The target was a carrier domain-containing protein from Aquirufa.

Target sequence: MNFKHWLITQIASEASIAEEEVDCDMAFEHFNLDSLSIVSISFEMESVFQLENVDPSLFSEFNTINKLCVWMENQQ

Starting antibody Fv, numbered sequentially along each chain: VH: QVQLVQSGAEVKKPGASVKVSCKAFGYTFTFRYMHWVRQAPGQGLEWVGWIDPEDGETNYAQKFQGRVTMTRDTSISTAYMELSRLRSDDTAVYYCARDFNGLRALDIWGQGTMVTVSS VL: DIQMTQSPSSVSASVGDRVTIACRASESIRRYLNWYQQRPGKAPQLLIYAASLLKSGVPSRFSGSGSGTDFTLTINSLQPEDFATYYCQQNKKLPLTFGGGTKLEIK

Co-folded model of the target and the binder:
């Protein structure tokens, strides 16, 4: 599974930007995302990567795509 | 609109090689893995392998190891699959298919390329 | 390699019927299972991923269930366009492997 590519697709979709515009070192708060977008991404993440109880606060703790990818590697 | 357009049908003799192309439209070509899947007439689907178009890294099903080569040309958003030392049981429709968001599911398929191997 | 077994290999049904197609994996694949529809003469289309999640644009009469080794695709209230061949595919391990297909025919 390619978590980084998946996450890029989700951020691009929720922020209504092209995937090539997604900066993987930009903090999530600097994308034009609302809190419902983060909750939605968290629920999808649980389902497709078969994780237990992904808390939306994870996106604050690991606040870029690259940081969240490092977190995800430790879950597998 | 997102689509994959493949090269036309091929007729080959046993022992020859075939190279099928797959041109991507409507998305950034390097952002999705490209899979190749074949289907013999009246039969099911068989995964051949994949390529990461960004760096050219590949993974082939063991059955095809040593006979298949997957490449790409990012300047024209095109993936290629070459199968060598063809035999009659390689007769199939060959599909390229885009990886669905890194999930190893296949969301966009080319129209298929019929490769017929006959003596 | 993970072998995927589908049953039945074919089924005859009428418009409006409910149909269930089974898929079994040779080892646990948790929910790493996808379903495809292939209409005659066409490329397959992704219906369901992660065992039960509908791909965008897929009608709600399609549903998937299962975890581990045993999975089911259910089609409620069959429509004329649903007469096709259905394939399951595991995405837990490479090589990706497909079931043998279930052909759904008009009765």
């Amino acid at each position: 599974m390619n978590f980084k590519h998946w996450l890029i697709t989700q951020i691009a979709s929720e922020a209504s930007i092209a995937e090539e515009e997604v900066d993987c070192d930009m903090a999530f708060e600097h994308f034009n995302l609302d809190s419902l977008s983060i909750v939605s991404i968290s629920f999808e993440m649980e389902s497709v990567f078969q994780l237990e109880n992904v808390d939306p606060s994870l996106f604050s703790e690991f606040n870029t795509i690259n940081k969240l990818c490092v977190w995800m590697e430790n879950q597998q | 609109q997102v689509q994959l357009v493949q090269s036309g049908a091929e007729v080959k003799k046993p022992g020859a090689s075939v190279k099928v192309s797959c041109k991507a439209f409507g998305y950034t070509f390097t952002f999705r893995y490209m899979h190749w899947v074949r289907q013999a007439p009246g039969q099911g689907l068989e995964w051949v392998g994949w390529i990461d178009p960004e760096d050219g890294e590949t993974n082939y099903a063991q059955k095809f190891q040593g006979r298949v080569t997957m490449t790409r040309d990012t300047s024209i958003s095109t993936a290629y699959m070459e199968l060598s030392r063809l035999r009659s049981d390689d007769t199939a429709v060959y599909y390229c298919a885009r990886d669905f968001n890194g999930l190893r599911a296949l969301d966009i398929w080319g129209q298929g390329t019929m490769v017929t191997v006959s003596s | 390699d993970i072998q995927m077994t589908q049953s039945p290999s074919s089924v005859s049904a009428s418009v409006g019927d409910r149909v269930t197609i089974a898929c079994r994996a040779s080892e646990s694949i948790r929910r790493y299972l996808n379903w495809y529809q292939q209409r005659p003469g066409k490329a397959p289309q992704l219906l369901i991923y992660a065992a039960s999640l509908l791909k965008s644009g897929v009608p709600s009469r399609f549903s998937g269930s299962g975890s581990g080794t045993d999975f089911t695709l259910t089609i409620n209230s069959l429509q004329p366009e649903d007469f096709a061949t259905y394939y399951c595919q595991q995405n837990k391990k490479l090589p990706l492997t497909f079931g043998g297909g279930t052909k759904l025919e008009i009765k």

All structures and changes in binding described here were computed predictions, and none was checked by measurement.

With asparagine in place of light Arg31, the first variant ranked far lower than the starting design. This CDR-L1 arginine had rested against target Gln50 and hydrogen-bonded to it through its own backbone. The variant could not be placed reliably on the target, so its contacts offered no explanation.

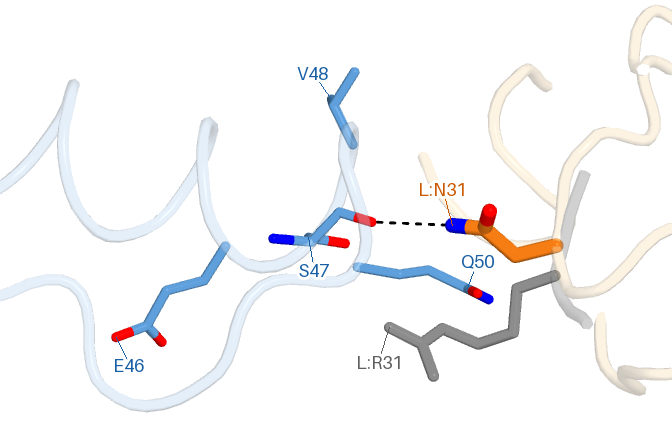
Asparagine in place of light Arg31, near target Ser47, Val48 and Gln50, with the old side chain gray, the new one orange and the target residues blue. Each close-up shows one of several predicted models, with close polar atoms joined by dashes; some don't hold up in repeat predictions, and the text doesn't count them.

Glycine in place of heavy Arg104 was predicted to be very harmful. The arginine, in CDR-H3, had lain against target Met1, and the glycine variant gave no dependable model of the complex. Removing the side chain may have both cost that contact and loosened the loop.

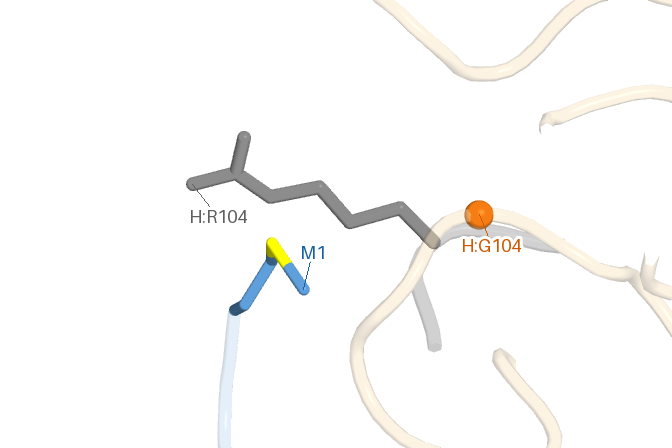
Glycine in place of heavy Arg104, beside target Met1.

Phenylalanine in place of heavy Leu103 was expected to hurt badly. The leucine had nestled among target Met1, Trp6, Val48 and Phe49, a largely hydrophobic patch. The ring's position was uncertain, but it may have been too bulky and rigid for a site that accommodated a branched aliphatic side chain.

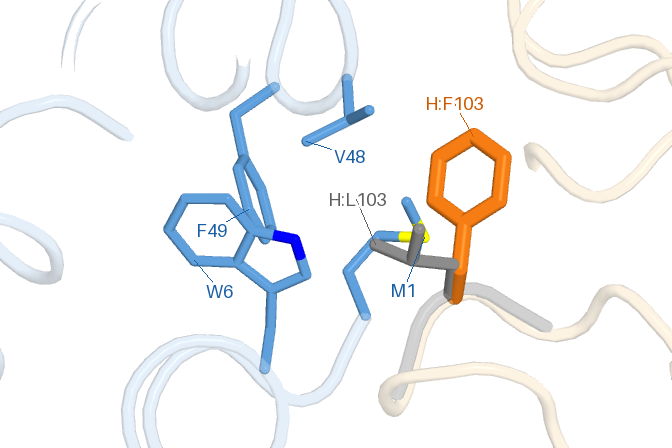
Phenylalanine in place of heavy Leu103, overlaid on the earlier pose with target Met1, Trp6, Val48 and Phe49.

A variant combining methionine in place of heavy Phe31 with leucine in place of heavy Asn101 ranked far worse. Phe31 had leaned on target Glu19 and Glu20, with a backbone hydrogen bond to target His5. Asn101 had touched target Trp6 and Thr9 and bonded to Trp6 backbone to backbone. No trustworthy arrangement emerged, and neither mutation could be blamed separately.

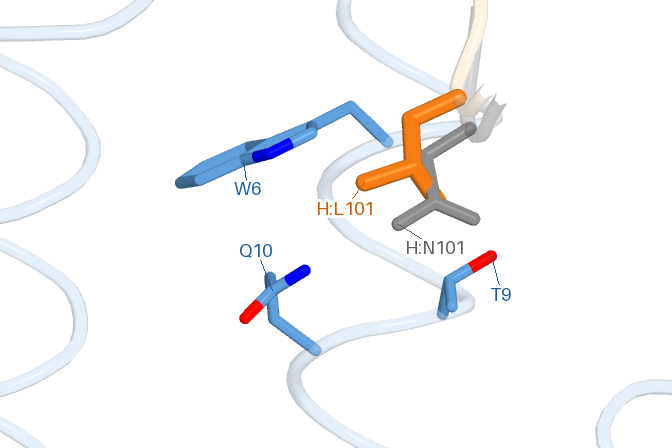
Leucine in place of heavy Asn101, near target Trp6, Thr9 and Gln10.

Serine in place of heavy Tyr33, together with asparagine in place of light Tyr32, was expected to give a much weaker binder. The heavy tyrosine had only grazed target Asn2, whereas the light one had packed against target Met1 and Gln50. Small polar residues may have left too little contact surface, though the complex was uncertain and the two effects were inseparable.

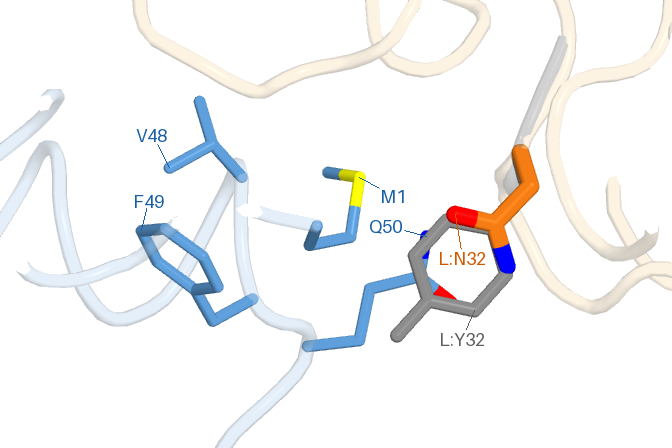
Asparagine in place of light Tyr32, overlaid on the earlier pose with target Met1, Phe49 and Gln50.

Tyrosine in place of heavy Arg32 ranked far lower. This CDR-H1 arginine had formed a salt bridge with target Glu19. The variant had no reliable placement, but a neutral ring cannot supply that charge pairing, which plausibly contributed to the drop.

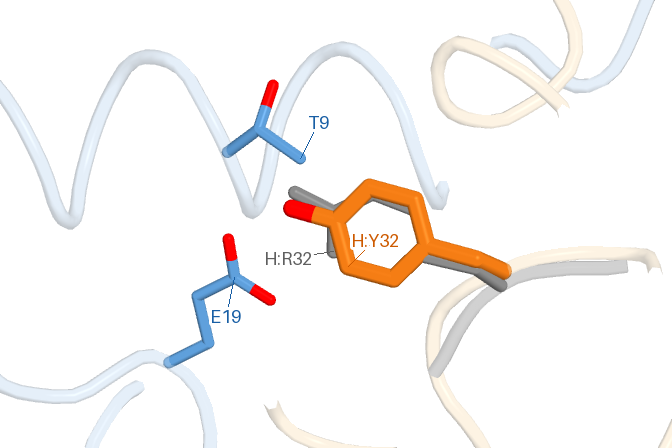
Tyrosine in place of heavy Arg32, overlaid on the earlier pose with target Thr9 and Glu19.

Aspartate in place of heavy Arg104 was predicted to be helpful, and this variant became the working design. Where arginine had simply rested on target Met1, aspartate hydrogen-bonded to its backbone. Contacts between heavy Asn101 and the target loosened, with packing on Trp6 lost, and light Tyr49 no longer lay against target Val48. Given the glycine result, the benefit probably came from adding a short hydrogen-bond acceptor and not merely from removing arginine.

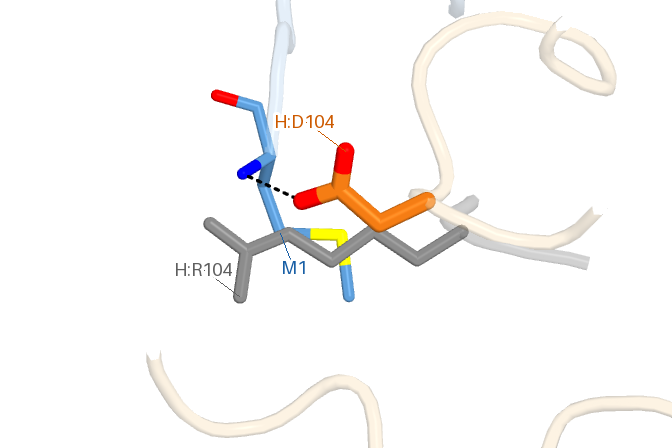
Aspartate in place of heavy Arg104, beside target Met1.

Glycine in place of light Arg30 ranked higher than the working design and was carried forward. The arginine had packed against target Gln50 and bonded to its backbone, while glycine hardly reached it. However, neighboring light Arg31 gained a hydrogen bond to the backbone of target Ser47. Less bulk at position 30 may have let CDR-L1 settle more favorably.

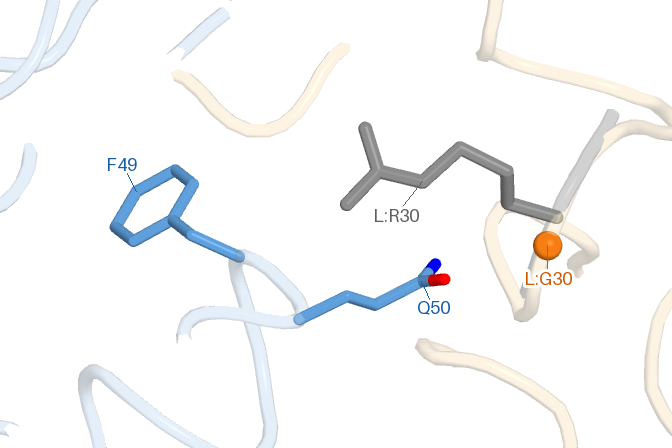
Glycine in place of light Arg30, near target Phe49 and Gln50.

Asparagine in place of light Arg31, paired with arginine in place of light Leu53, ranked about the same and was not kept. Asn31 preserved the contacts with target Ser47 and Gln50 but lost a bond to the backbone of target Glu46. In CDR-L2, Leu53 had only brushed target Glu44, Ser47 and Val48, whereas Arg53 made a salt bridge, a hydrogen bond and a packing contact with them, respectively. Light Tyr32 stopped packing against target Gln50. These gains and losses may have cancelled.

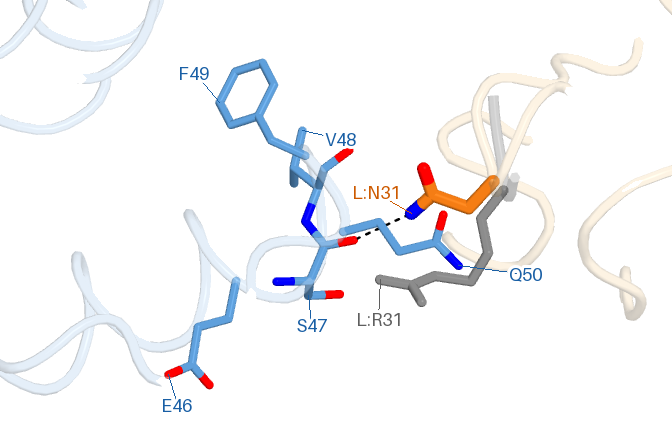
Asparagine in place of light Arg31, alongside target Glu46 through Gln50.

Tyrosine in place of light Asn91 was expected to hurt. The CDR-L3 asparagine had scarcely met target Met1, and the tyrosine packed against it. That added contact did not explain the lower rank.

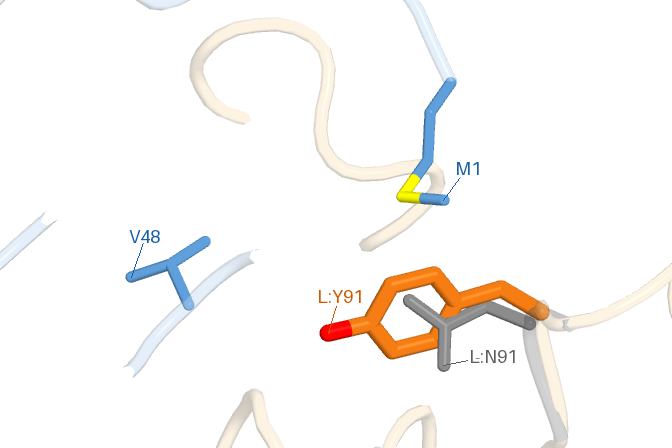
Tyrosine in place of light Asn91, near target Met1 and Val48.

With lysine in place of light Tyr32, the variant was expected to be a much weaker binder. In the working design, the tyrosine lay against target Met1, Phe49 and Gln50 and hydrogen-bonded to target Gln76 and the Phe49 backbone. Lysine retained only the Met1 contact, suggesting that a flexible, charged chain was a poor substitute for a broad ring on this partly hydrophobic surface.

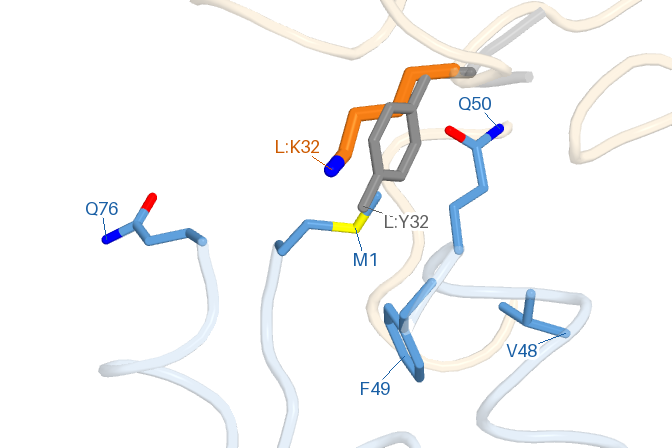
Lysine in place of light Tyr32, with target Met1, Phe49, Gln50 and Gln76.

Arginine in place of heavy Gly102 ranked far worse. The glycine had made a backbone-to-backbone hydrogen bond with target Asn2, and the variant yielded no credible complex. Such a close approach probably left little room for a large side chain, or required a loop shape that favors glycine.

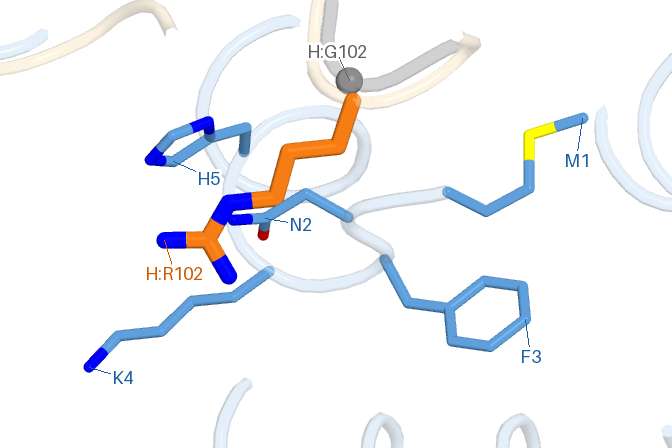
Arginine in place of heavy Gly102, overlaid on the earlier pose with target Met1 through His5.

Lysine in place of heavy Phe31 was predicted to be harmful. The ring had spanned target Glu19 and Glu20, but lysine reached only Glu20 and formed no salt bridge. Despite the acidic neighbors, surface coverage seemed to matter more here than positive charge.

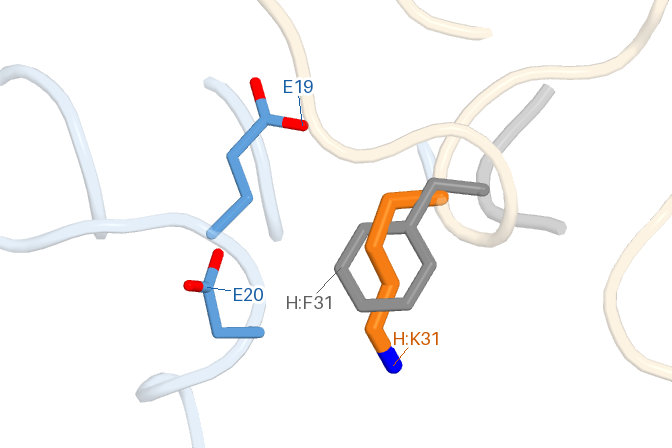
Lysine in place of heavy Phe31, beside target Glu19 and Glu20.

Tryptophan in place of heavy Phe31, with aspartate in place of light Asn91, ranked far lower. Tryptophan kept the contacts with target Glu19 and Glu20, added packing against target His5 and Ile8, and bonded to His5 through its backbone. Meanwhile, heavy Thr28 lost its packing against target Glu20, and heavy Tyr33 lost its hold on target Asn2 and His5. Like asparagine, light Asp91 only skimmed target Met1. The larger ring may have displaced its neighbors, or the new charge may have been costly, and the variant could not distinguish these.

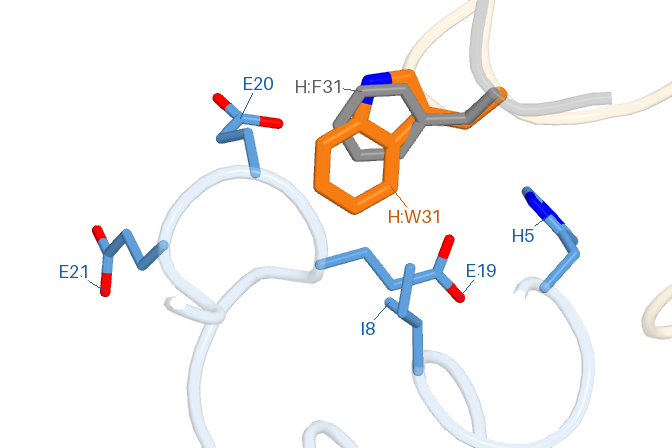
Tryptophan in place of heavy Phe31, with target His5, Ile8, Glu19 and Glu20.

Asparagine in place of both light Gly30 and light Arg31 was expected to help, and both mutations were kept. Position 30 remained at the fringe of target Gln50. Asn31 held on to Gln50 and bonded to the backbone of target Ser47 and Val48, where arginine had reached Glu46 and Ser47. Light Ala50 now packed against target Val48, and light Leu53 against Ser47 and Val48, although light Tyr32 lost its bond to target Phe49 and its packing on Gln50. The shorter residue at 31 may have let CDR-L2 approach, but its earlier results suggested that any benefit depended on the accompanying mutations.

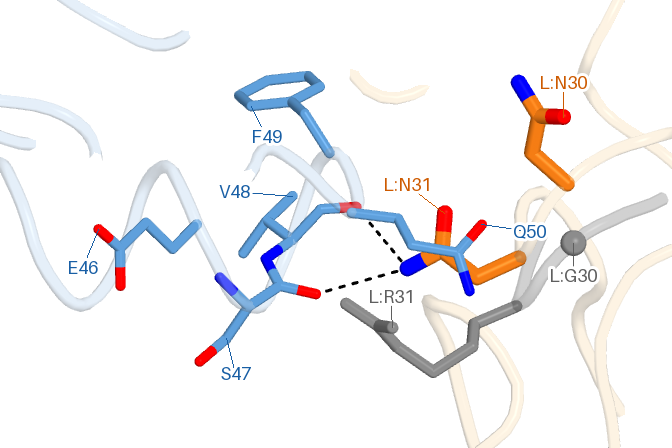
Asparagine in place of light Gly30 and light Arg31, alongside target Glu46 through Gln50.

That variant was the best overall and ranked far higher than the start, with a confidently predicted interface. It carried aspartate in place of heavy Arg104 and asparagine in place of light Arg30 and Arg31.

Final sequence: VH: QVQLVQSGAEVKKPGASVKVSCKAFGYTFTFRYMHWVRQAPGQGLEWVGWIDPEDGETNYAQKFQGRVTMTRDTSISTAYMELSRLRSDDTAVYYCARDFNGLDALDIWGQGTMVTVSS VL: DIQMTQSPSSVSASVGDRVTIACRASESINNYLNWYQQRPGKAPQLLIYAASLLKSGVPSRFSGSGSGTDFTLTINSLQPEDFATYYCQQNKKLPLTFGGGTKLEIK

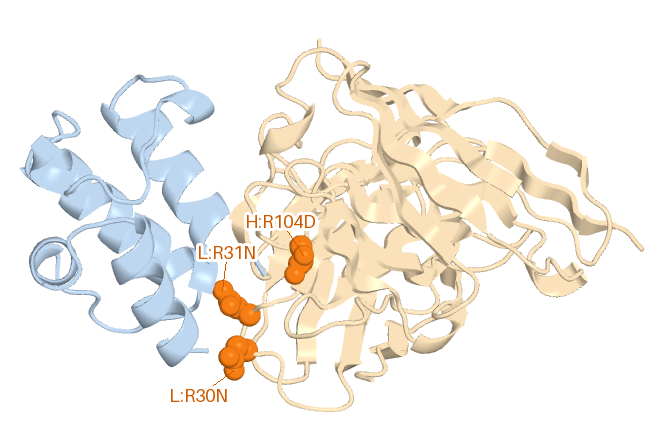
The whole final complex, with the target pale blue, the binder pale orange and the side chains that differ from the start as orange spheres.

The predictions favored a CDR-H3 fitted closely to the target's first residues: glycine at heavy 102 against Asn2, leucine at heavy 103 in the patch formed by Met1, Trp6, Val48 and Phe49, and a short acceptor at heavy 104 for the Met1 backbone. In CDR-H1, they favored phenylalanine at heavy 31 across target Glu19 and Glu20, and arginine at heavy 32 to pair with Glu19. Heavy Tyr33 and Asn101 also contributed contacts, though neither was varied alone.

On the light chain, the preference was for an aromatic ring at 32 against target Met1 and Phe49 and a residue smaller than arginine at 30. Asparagine at light 31 suited the backbone of target Ser47 and Val48 when accompanied by light Asn30 and heavy Asp104. The predictions argued against extra bulk at heavy 102, heavy 103 or light 91, glycine at heavy 104, lysine at heavy 31 or light 32, and giving up the Glu19 salt bridge. Added contacts alone did not reliably improve a design's rank.